Designing a minibinder against a Streptomyces pyridoxamine 5'-phosphate oxidase family protein

The most distinctive residue of this site is a tyrosine that sits on a strand next to a glutamate, beside a stretch of sheet rich in valine and alanine. It belongs to the target, a pyridoxamine 5'-phosphate oxidase family protein from Streptomyces, and the binder is a helical miniprotein of 93 residues. All the structures and binding changes here are computed, not measured.

Target sequence: MPLTADTRHALDLLADADHGQVAASVRALPFLATARHAVVADRLLLRLCGHQRACAGQVVAYGTGAADRWSVQVVGVCETAEPTAEERALFPGEAPADPVYLWVTPEYATVHTEND

Starting binder: SGFEEAAKKLVFGIAEKAIKEGEDDIEKGLKNGESNQAVYDKAKKKVTKKYLKQAQEVLDAGVITEKQFEHLGQYQDAIMVYKLLVKIKKVNQ

Backbone model:
Amino acid sequence: MPLTADTRHALDLLADADHGQVAASVRALPFLATARHAVVADRLLLRLCGHQRACAGQVVAYGTGAADRWSVQVVGVCETAEPTAEERALFPGEAPADPVYLWVTPEYATVHTEND
Amino acid sequence: SGFEEAAKKLVFGIAEKAIKEGEDDIEKGLKNGESNQAVYDKAKKKVTKKYLKQAQEVLDAGVITEKQFEHLGQYQDAIMVYKLLVKIKKVNQ
């Protein structure tokens, strides 16, 4: 199925950014972490450091913004990723120790701009 | 499917409005010296209660199914956690 116009717009904005915050509720505990991201086709590939596989199978929210000019949030199911070498190369700089990669398949997105 | 998209927009609008109130409460509480955990817990409880009341009305009106209600609840929970924690981080900067 093709993405909605709102979700496509959100992914286009995310493609111009390289990091954001991922949030979920894991066993009723809130989780928020900084992640790097890349847009791959119709999904987000996230890179986190450490032990953050707990989001797999969960619905997560991922967001970023540019000061007060715009903000974007996408919401979707999170899965453990096994990225290819090409996909890992989408992330600039050195990977953290024990990187964790996650896919987020967006199902809902919001975009807020200063002119809204 | 256009009906499904309109129903999603309605329910997410309910969530966004409730979350905005929670964010405002967080800002006030933090400026009044309450802990991060205290403001988060109070805001989460208020937002969740307000969301569930209004989303139940949508379910009772037959606009969404039980499965959609449960599914949208998961999405509301995720975006609520995101926005409340980001608000705390922003105010503490």
């Amino acid at each position: 199925m093709p993405l909605t116009a709102d979700t496509r717009h959100a992914l286009d904005l995310l493609a111009d950014a390289d990091h954001g915050q991922v949030a979920a509720s894991v066993r009723a505990l809130p989780f928020l972490a900084t992640a790097r991201h890349a847009v791959v086709a119709d999904r987000l590939l996230l890179r986190l450091c450490g032990h953050q596989r707990a989001c797999a199978g969960q619905v997560v929210a991922y967001g970023t913004g540019a000061a007060d000019r715009w903000s974007v949030q996408v919401v979707g199911v999170c899965e453990t990723a096994e990225p290819t070498a090409e996909e890992r190369a989408l992330f600039p700089g050195e990977a953290p120790a024990d990187p964790v990669y996650l896919w987020v398949t967006p199902e809902y997105a919001t975009v807020h701009t200063e002119n809204d | 499917s256009g009906f499904e998209e309109a129903a999603k927009k309605l329910v997410f609008g309910i969530a966004e409005k409730a979350i905005k109130e929670g964010e405002d409460d967080i800002e006030k509480g933090l400026k009044n010296g309450e802990s991060n955990q205290a403001v988060y817990d109070k805001a989460k409880k208020k937002v969740t209660k307000k969301y569930l009341k209004q989303a139940q009305e949508v379910l009772d009106a037959g606009v969404i199914t039980e499965k959609q209600f449960e599914h949208l609840g998961q999405y509301q929970d995720a975006i609520m956690v995101y926005k409340l924690l980001v608000k705390i981080k922003k105010v503490n900067q």

The binder lays helix 3 across the target's strands, while helix 1 meets that glutamate and tyrosine, E107 and Y108, and helix 2 reaches target P30. Each trial makes one edit to the template, meaning the best design so far, and is compared with it.

In trial 1, the binder is altered by E5H, and its predicted grip on the target stays as it was. E5, in helix 1, only grazes target T4, and histidine finds no lasting partner. Elsewhere, binder E16 moves its hydrogen bond from target Y108 to H112 and some new packing appears, with no net benefit. The starting design remains the template.

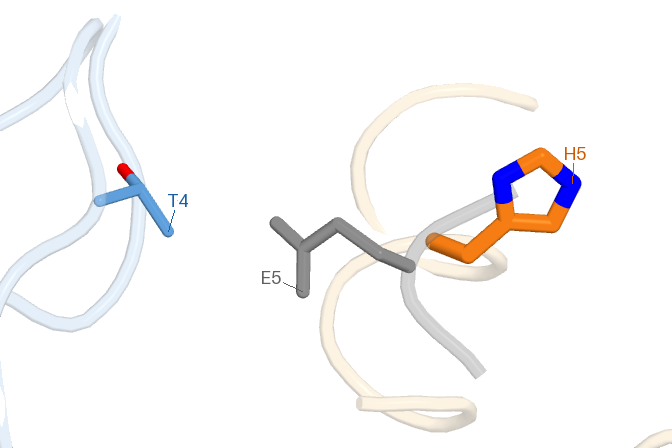
E5H beside target T4, with the old side chain in gray, the new one in orange and the target in blue. The close-ups each come from a single predicted structure, whose polar contacts are dashed; the discussion ignores those that don't recur across predictions.

With F12M in trial 2, the binder is predicted to rank above the template. Both side chains rest against target Y108 from helix 1. With methionine, binder K8 and Y75 also pack against that ring, although binder H71 loses its hydrogen bond to target E107 and Y75 leaves target V59. A flexible side chain may let its neighbors settle around the tyrosine more easily than a rigid ring does. F12M is carried forward.

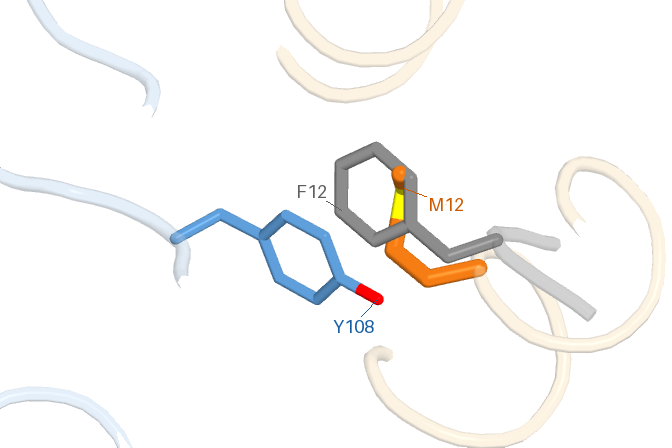
F12M shown with target Y108.

In trial 3, the Y82S change greatly decreases the binder's predicted affinity. From helix 3, Y82 spreads over target Q21, A23, A61, G63 and Q73. Alanine and glycine leave room on a sheet for a large ring to lie close. Serine makes a hydrogen bond to Q73 but is far too short to cover that surface, which probably accounts for the drop. The template keeps Y82.

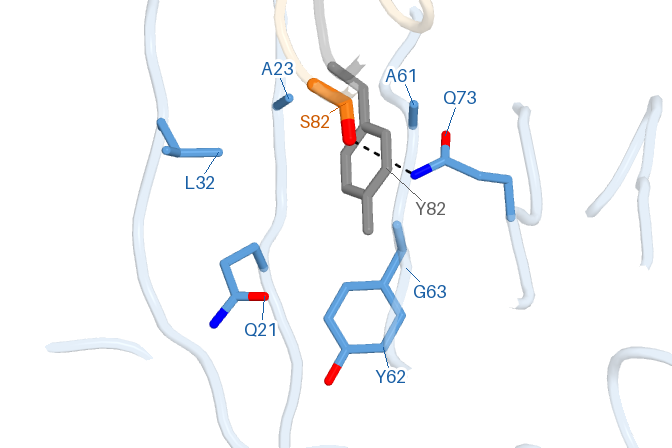
Y82S among target Q21, A23, L32, A61, Y62, G63 and Q73.

Introducing Y40W in trial 4 keeps the computed affinity about level. This helix 2 residue leans on target P30 as either tyrosine or tryptophan. Aromatic faces pair well with proline, but the larger ring reaches no new partner, so tyrosine seems to be enough. The edit is not kept.

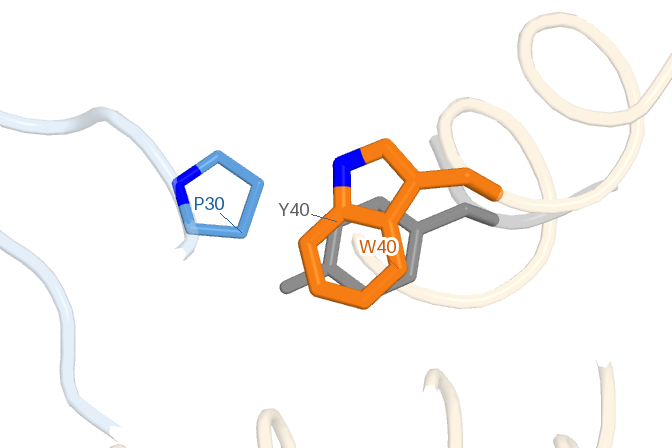
Y40W next to target P30.

Trial 5 alters the binder by E5N, leaving its modelled grip much the same. Asparagine, like glutamate, only brushes target T4. Together with the histidine result, this suggests that the negative charge at position 5 contributes little. E5 stays.

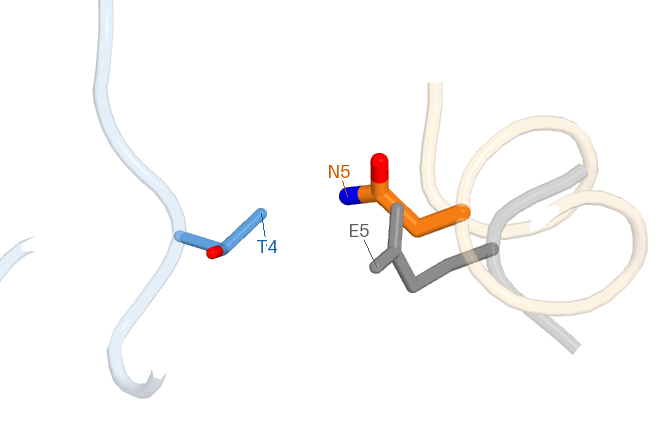
E5N shown with target T4.

With I79L in trial 6, the binder is expected to outrank the template. Both isomers sit in helix 3 against target Q73 and V75, so the differences show up elsewhere. Binder E5 now packs against target T4 and binder E16 against target Y108, while binder Y75 trades target Y108 for V59. Leucine branches farther from the backbone and generally suits a helix better, which may help the binder seat itself on the sheet. I79L joins the template.

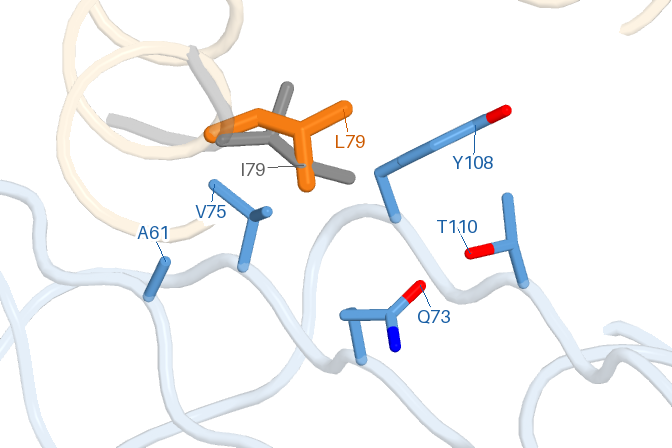
I79L with target A61, Q73, V75, Y108 and T110.

The Q74K change in trial 7 does not appreciably alter predicted affinity. Glutamine and lysine both lie against target V59 from helix 3. A valine side chain offers nothing to an amide or a charge, so the contact presumably uses the carbon stem that the two residues share. The template retains Q74.

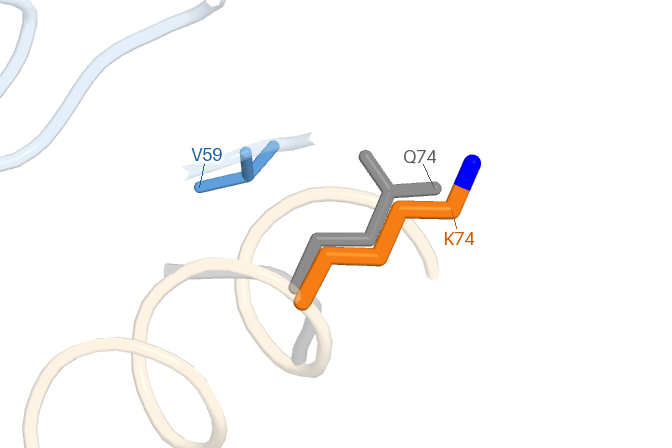
Q74K beside target V59.

Introducing Y75K in trial 8 leaves the expected affinity about where it was. In helix 3, lysine keeps the tyrosine's packing against target V59, V75 and E107 and adds a salt bridge to E107. Binder H71 also engages E107, but binder K8 loses its hydrogen bond to that residue's backbone. The gains and losses may cancel, or the salt bridge may only repay the cost of drawing the charges out of water. The edit is set aside.

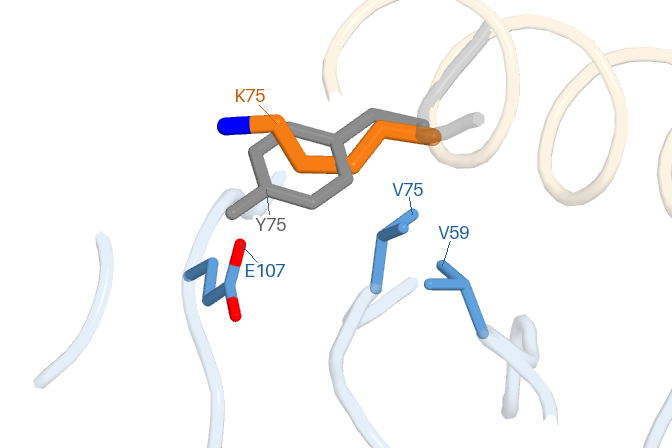
Binder edit Y75K with target V59, V75 and E107.

In trial 9, the binder is altered by Y75M, and its predicted grip tightens. Methionine holds on to target V59, V75 and E107 and also reaches Y108. Binder H71 regains its hydrogen bond to E107, and binder V81 picks up target A23. Lysine restores that hydrogen bond too, without a net gain, so the likelier explanation is an uncharged, flexible chain fitting between the valines and the tyrosine. Y75M is carried forward.

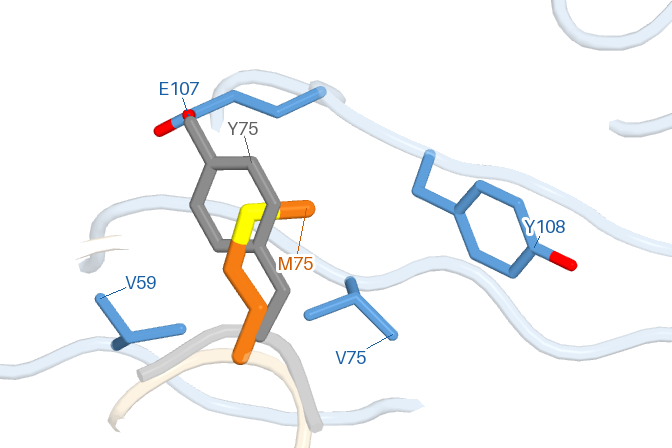
Binder edit Y75M with target V59, V75, E107 and Y108.

With A18L in trial 10, the binder is predicted to rank alongside the template. Neither residue at this helix 1 position stays in contact with the target. Binder E16 gains some packing against target T110, but the added hydrophobic bulk itself has no target surface to cover. A18 remains.

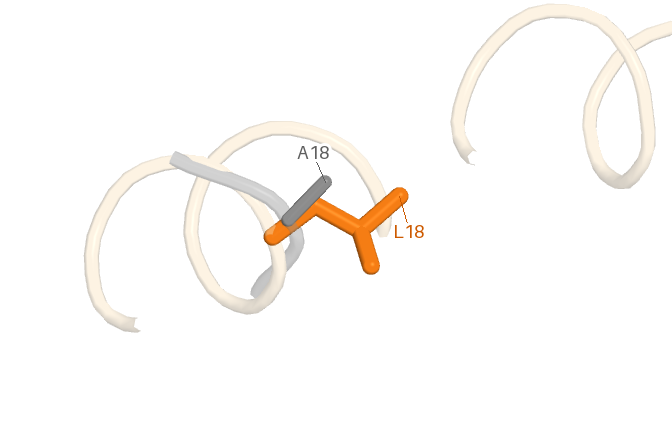
A18L, with no target residue near enough to be drawn.

In trial 11, the V86R change makes little difference to computed affinity. V86, in helix 3, touches target L32 in the starting design but has no stable contact in the current template. Arginine is long enough to reach target Q21 and L32, yet the cost of restraining such a mobile side chain may offset that packing. The template is unchanged.

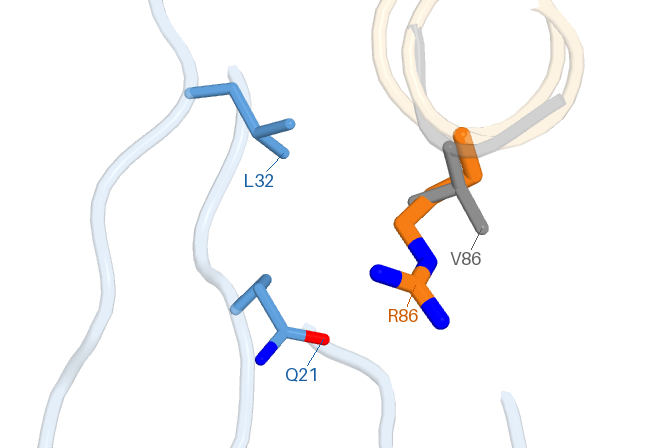
V86R near target Q21 and L32.

Introducing E16K in trial 12 roughly preserves the modelled affinity. From helix 1, glutamate packs against target Y108 and hydrogen bonds to it, whereas lysine lies against target T110. Binder K83 meanwhile gains a hydrogen bond to target Q73. One set of contacts seems to stand in for the other, even with the charge reversed. E16 is retained.

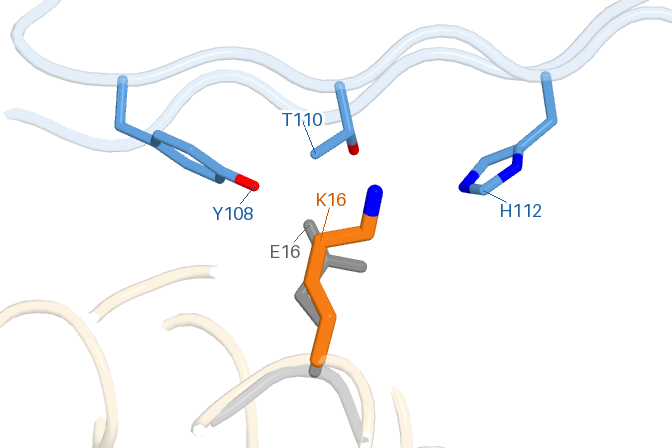
E16K with target Y108, T110 and H112.

Trial 13 alters the binder by K44V, and its expected grip holds about steady. K44, in helix 2, just skims target A28, and the shorter valine makes no persistent contact. The hydrogen bond from binder D77 to target S25 also disappears, which suggests that neither interaction carries much weight. The edit is dropped.

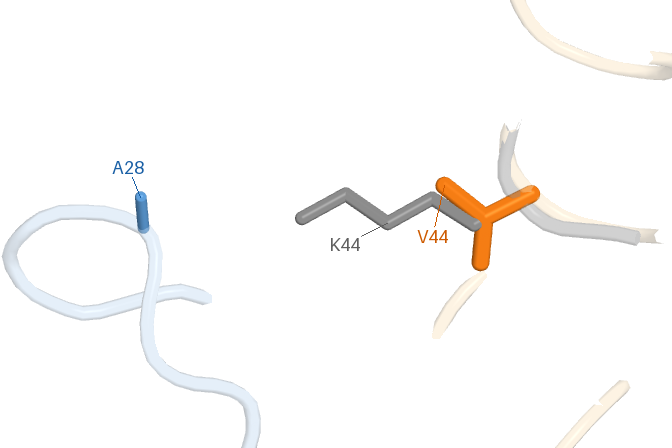
K44V shown with target A28.

With D77A in trial 14, the binder ranks about level with the template in predicted binding. This helix 3 edit removes the hydrogen bond to target S25 directly, leaving alanine in faint contact. Water may satisfy the serine about as well as aspartate does, or alanine's preference for helices may make up the difference. D77 stays.

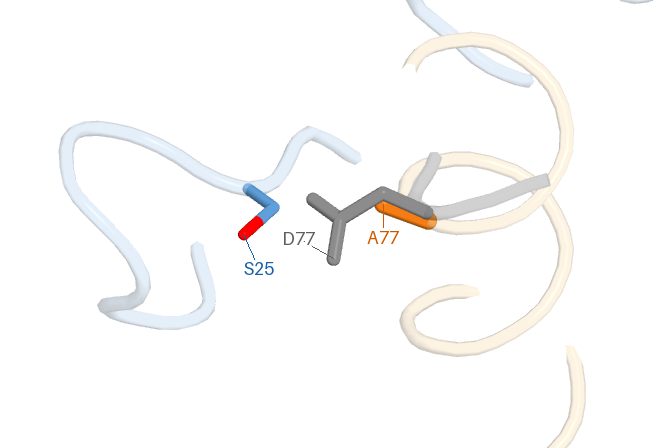
D77A beside target S25.

The L85F change in trial 15 leaves predicted affinity essentially unaltered. Leucine in helix 3 rests on target L32, and phenylalanine spans both L32 and P30. However, binder Y40 loses its own contact with P30, and binder V81 loses target A24. The larger ring appears to redistribute packing more than add to it, and the template keeps L85.

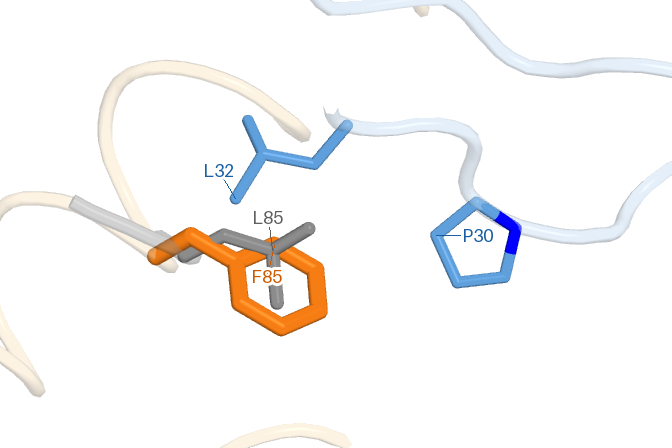
L85F with target P30 and L32.

Introducing M12L in trial 16 keeps the computed affinity close to the template's. Leucine packs against target Y108 as methionine does. Since it matches methionine, which outranks phenylalanine in an earlier template, the preference here may be for a medium-sized nonaromatic side chain, with no special need for sulfur. M12 stays.

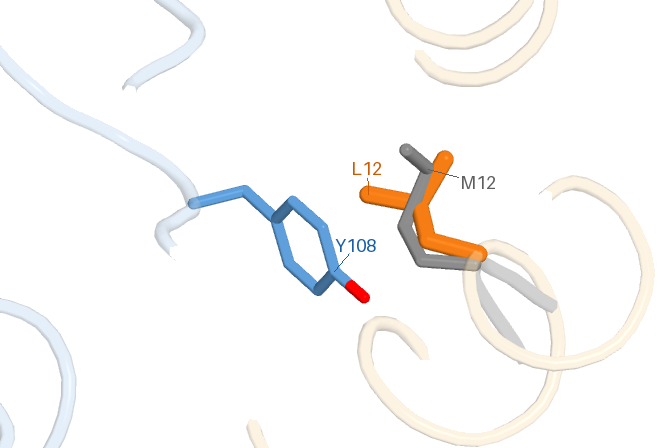
M12L next to target Y108.

The best design overall combines F12M, I79L and Y75M. It ranks far above the start in predicted binding, and its interface is modelled with confidence.

Final binder: SGFEEAAKKLVMGIAEKAIKEGEDDIEKGLKNGESNQAVYDKAKKKVTKKYLKQAQEVLDAGVITEKQFEHLGQMQDALMVYKLLVKIKKVNQ

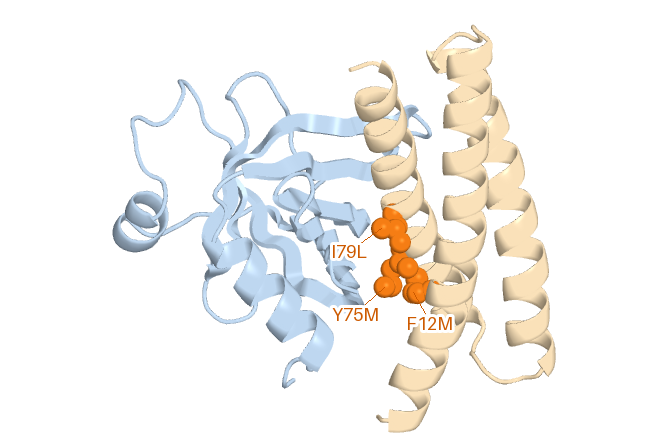
The whole final complex, with the target in pale blue, the binder in pale orange and the side chains from F12M, Y75M and I79L as orange spheres.

For this target, the predictions favor a helix with a largely hydrophobic face laid across the sheet. The clearest requirement is at binder position 82, where tyrosine covers the low surface around target A23, A61 and G63. Avoid a small polar residue there, bearing in mind that serine is the only replacement tested. Position 79 does better with leucine than isoleucine against target Q73 and V75. Position 75 favors methionine between the target's valines and Y108, while lysine only matches tyrosine despite its salt bridge. From helix 1, position 12 favors methionine or leucine against Y108. Binder A78 and V81 complete the hydrophobic face, and binder K8 and H71 hydrogen bond to target E107, though no edit tests these positions.

Around that core, the predictions are tolerant. Larger rings at binder positions 40 and 85, extra bulk at 18, and changes of charge at 5, 16, 44, 74, 77 and 86 all leave modelled binding about the same, so avoid counting on size or charge alone. What the predictions favor is tyrosine at 82, supported by well-fitting, medium-sized hydrophobic side chains at 12, 75 and 79.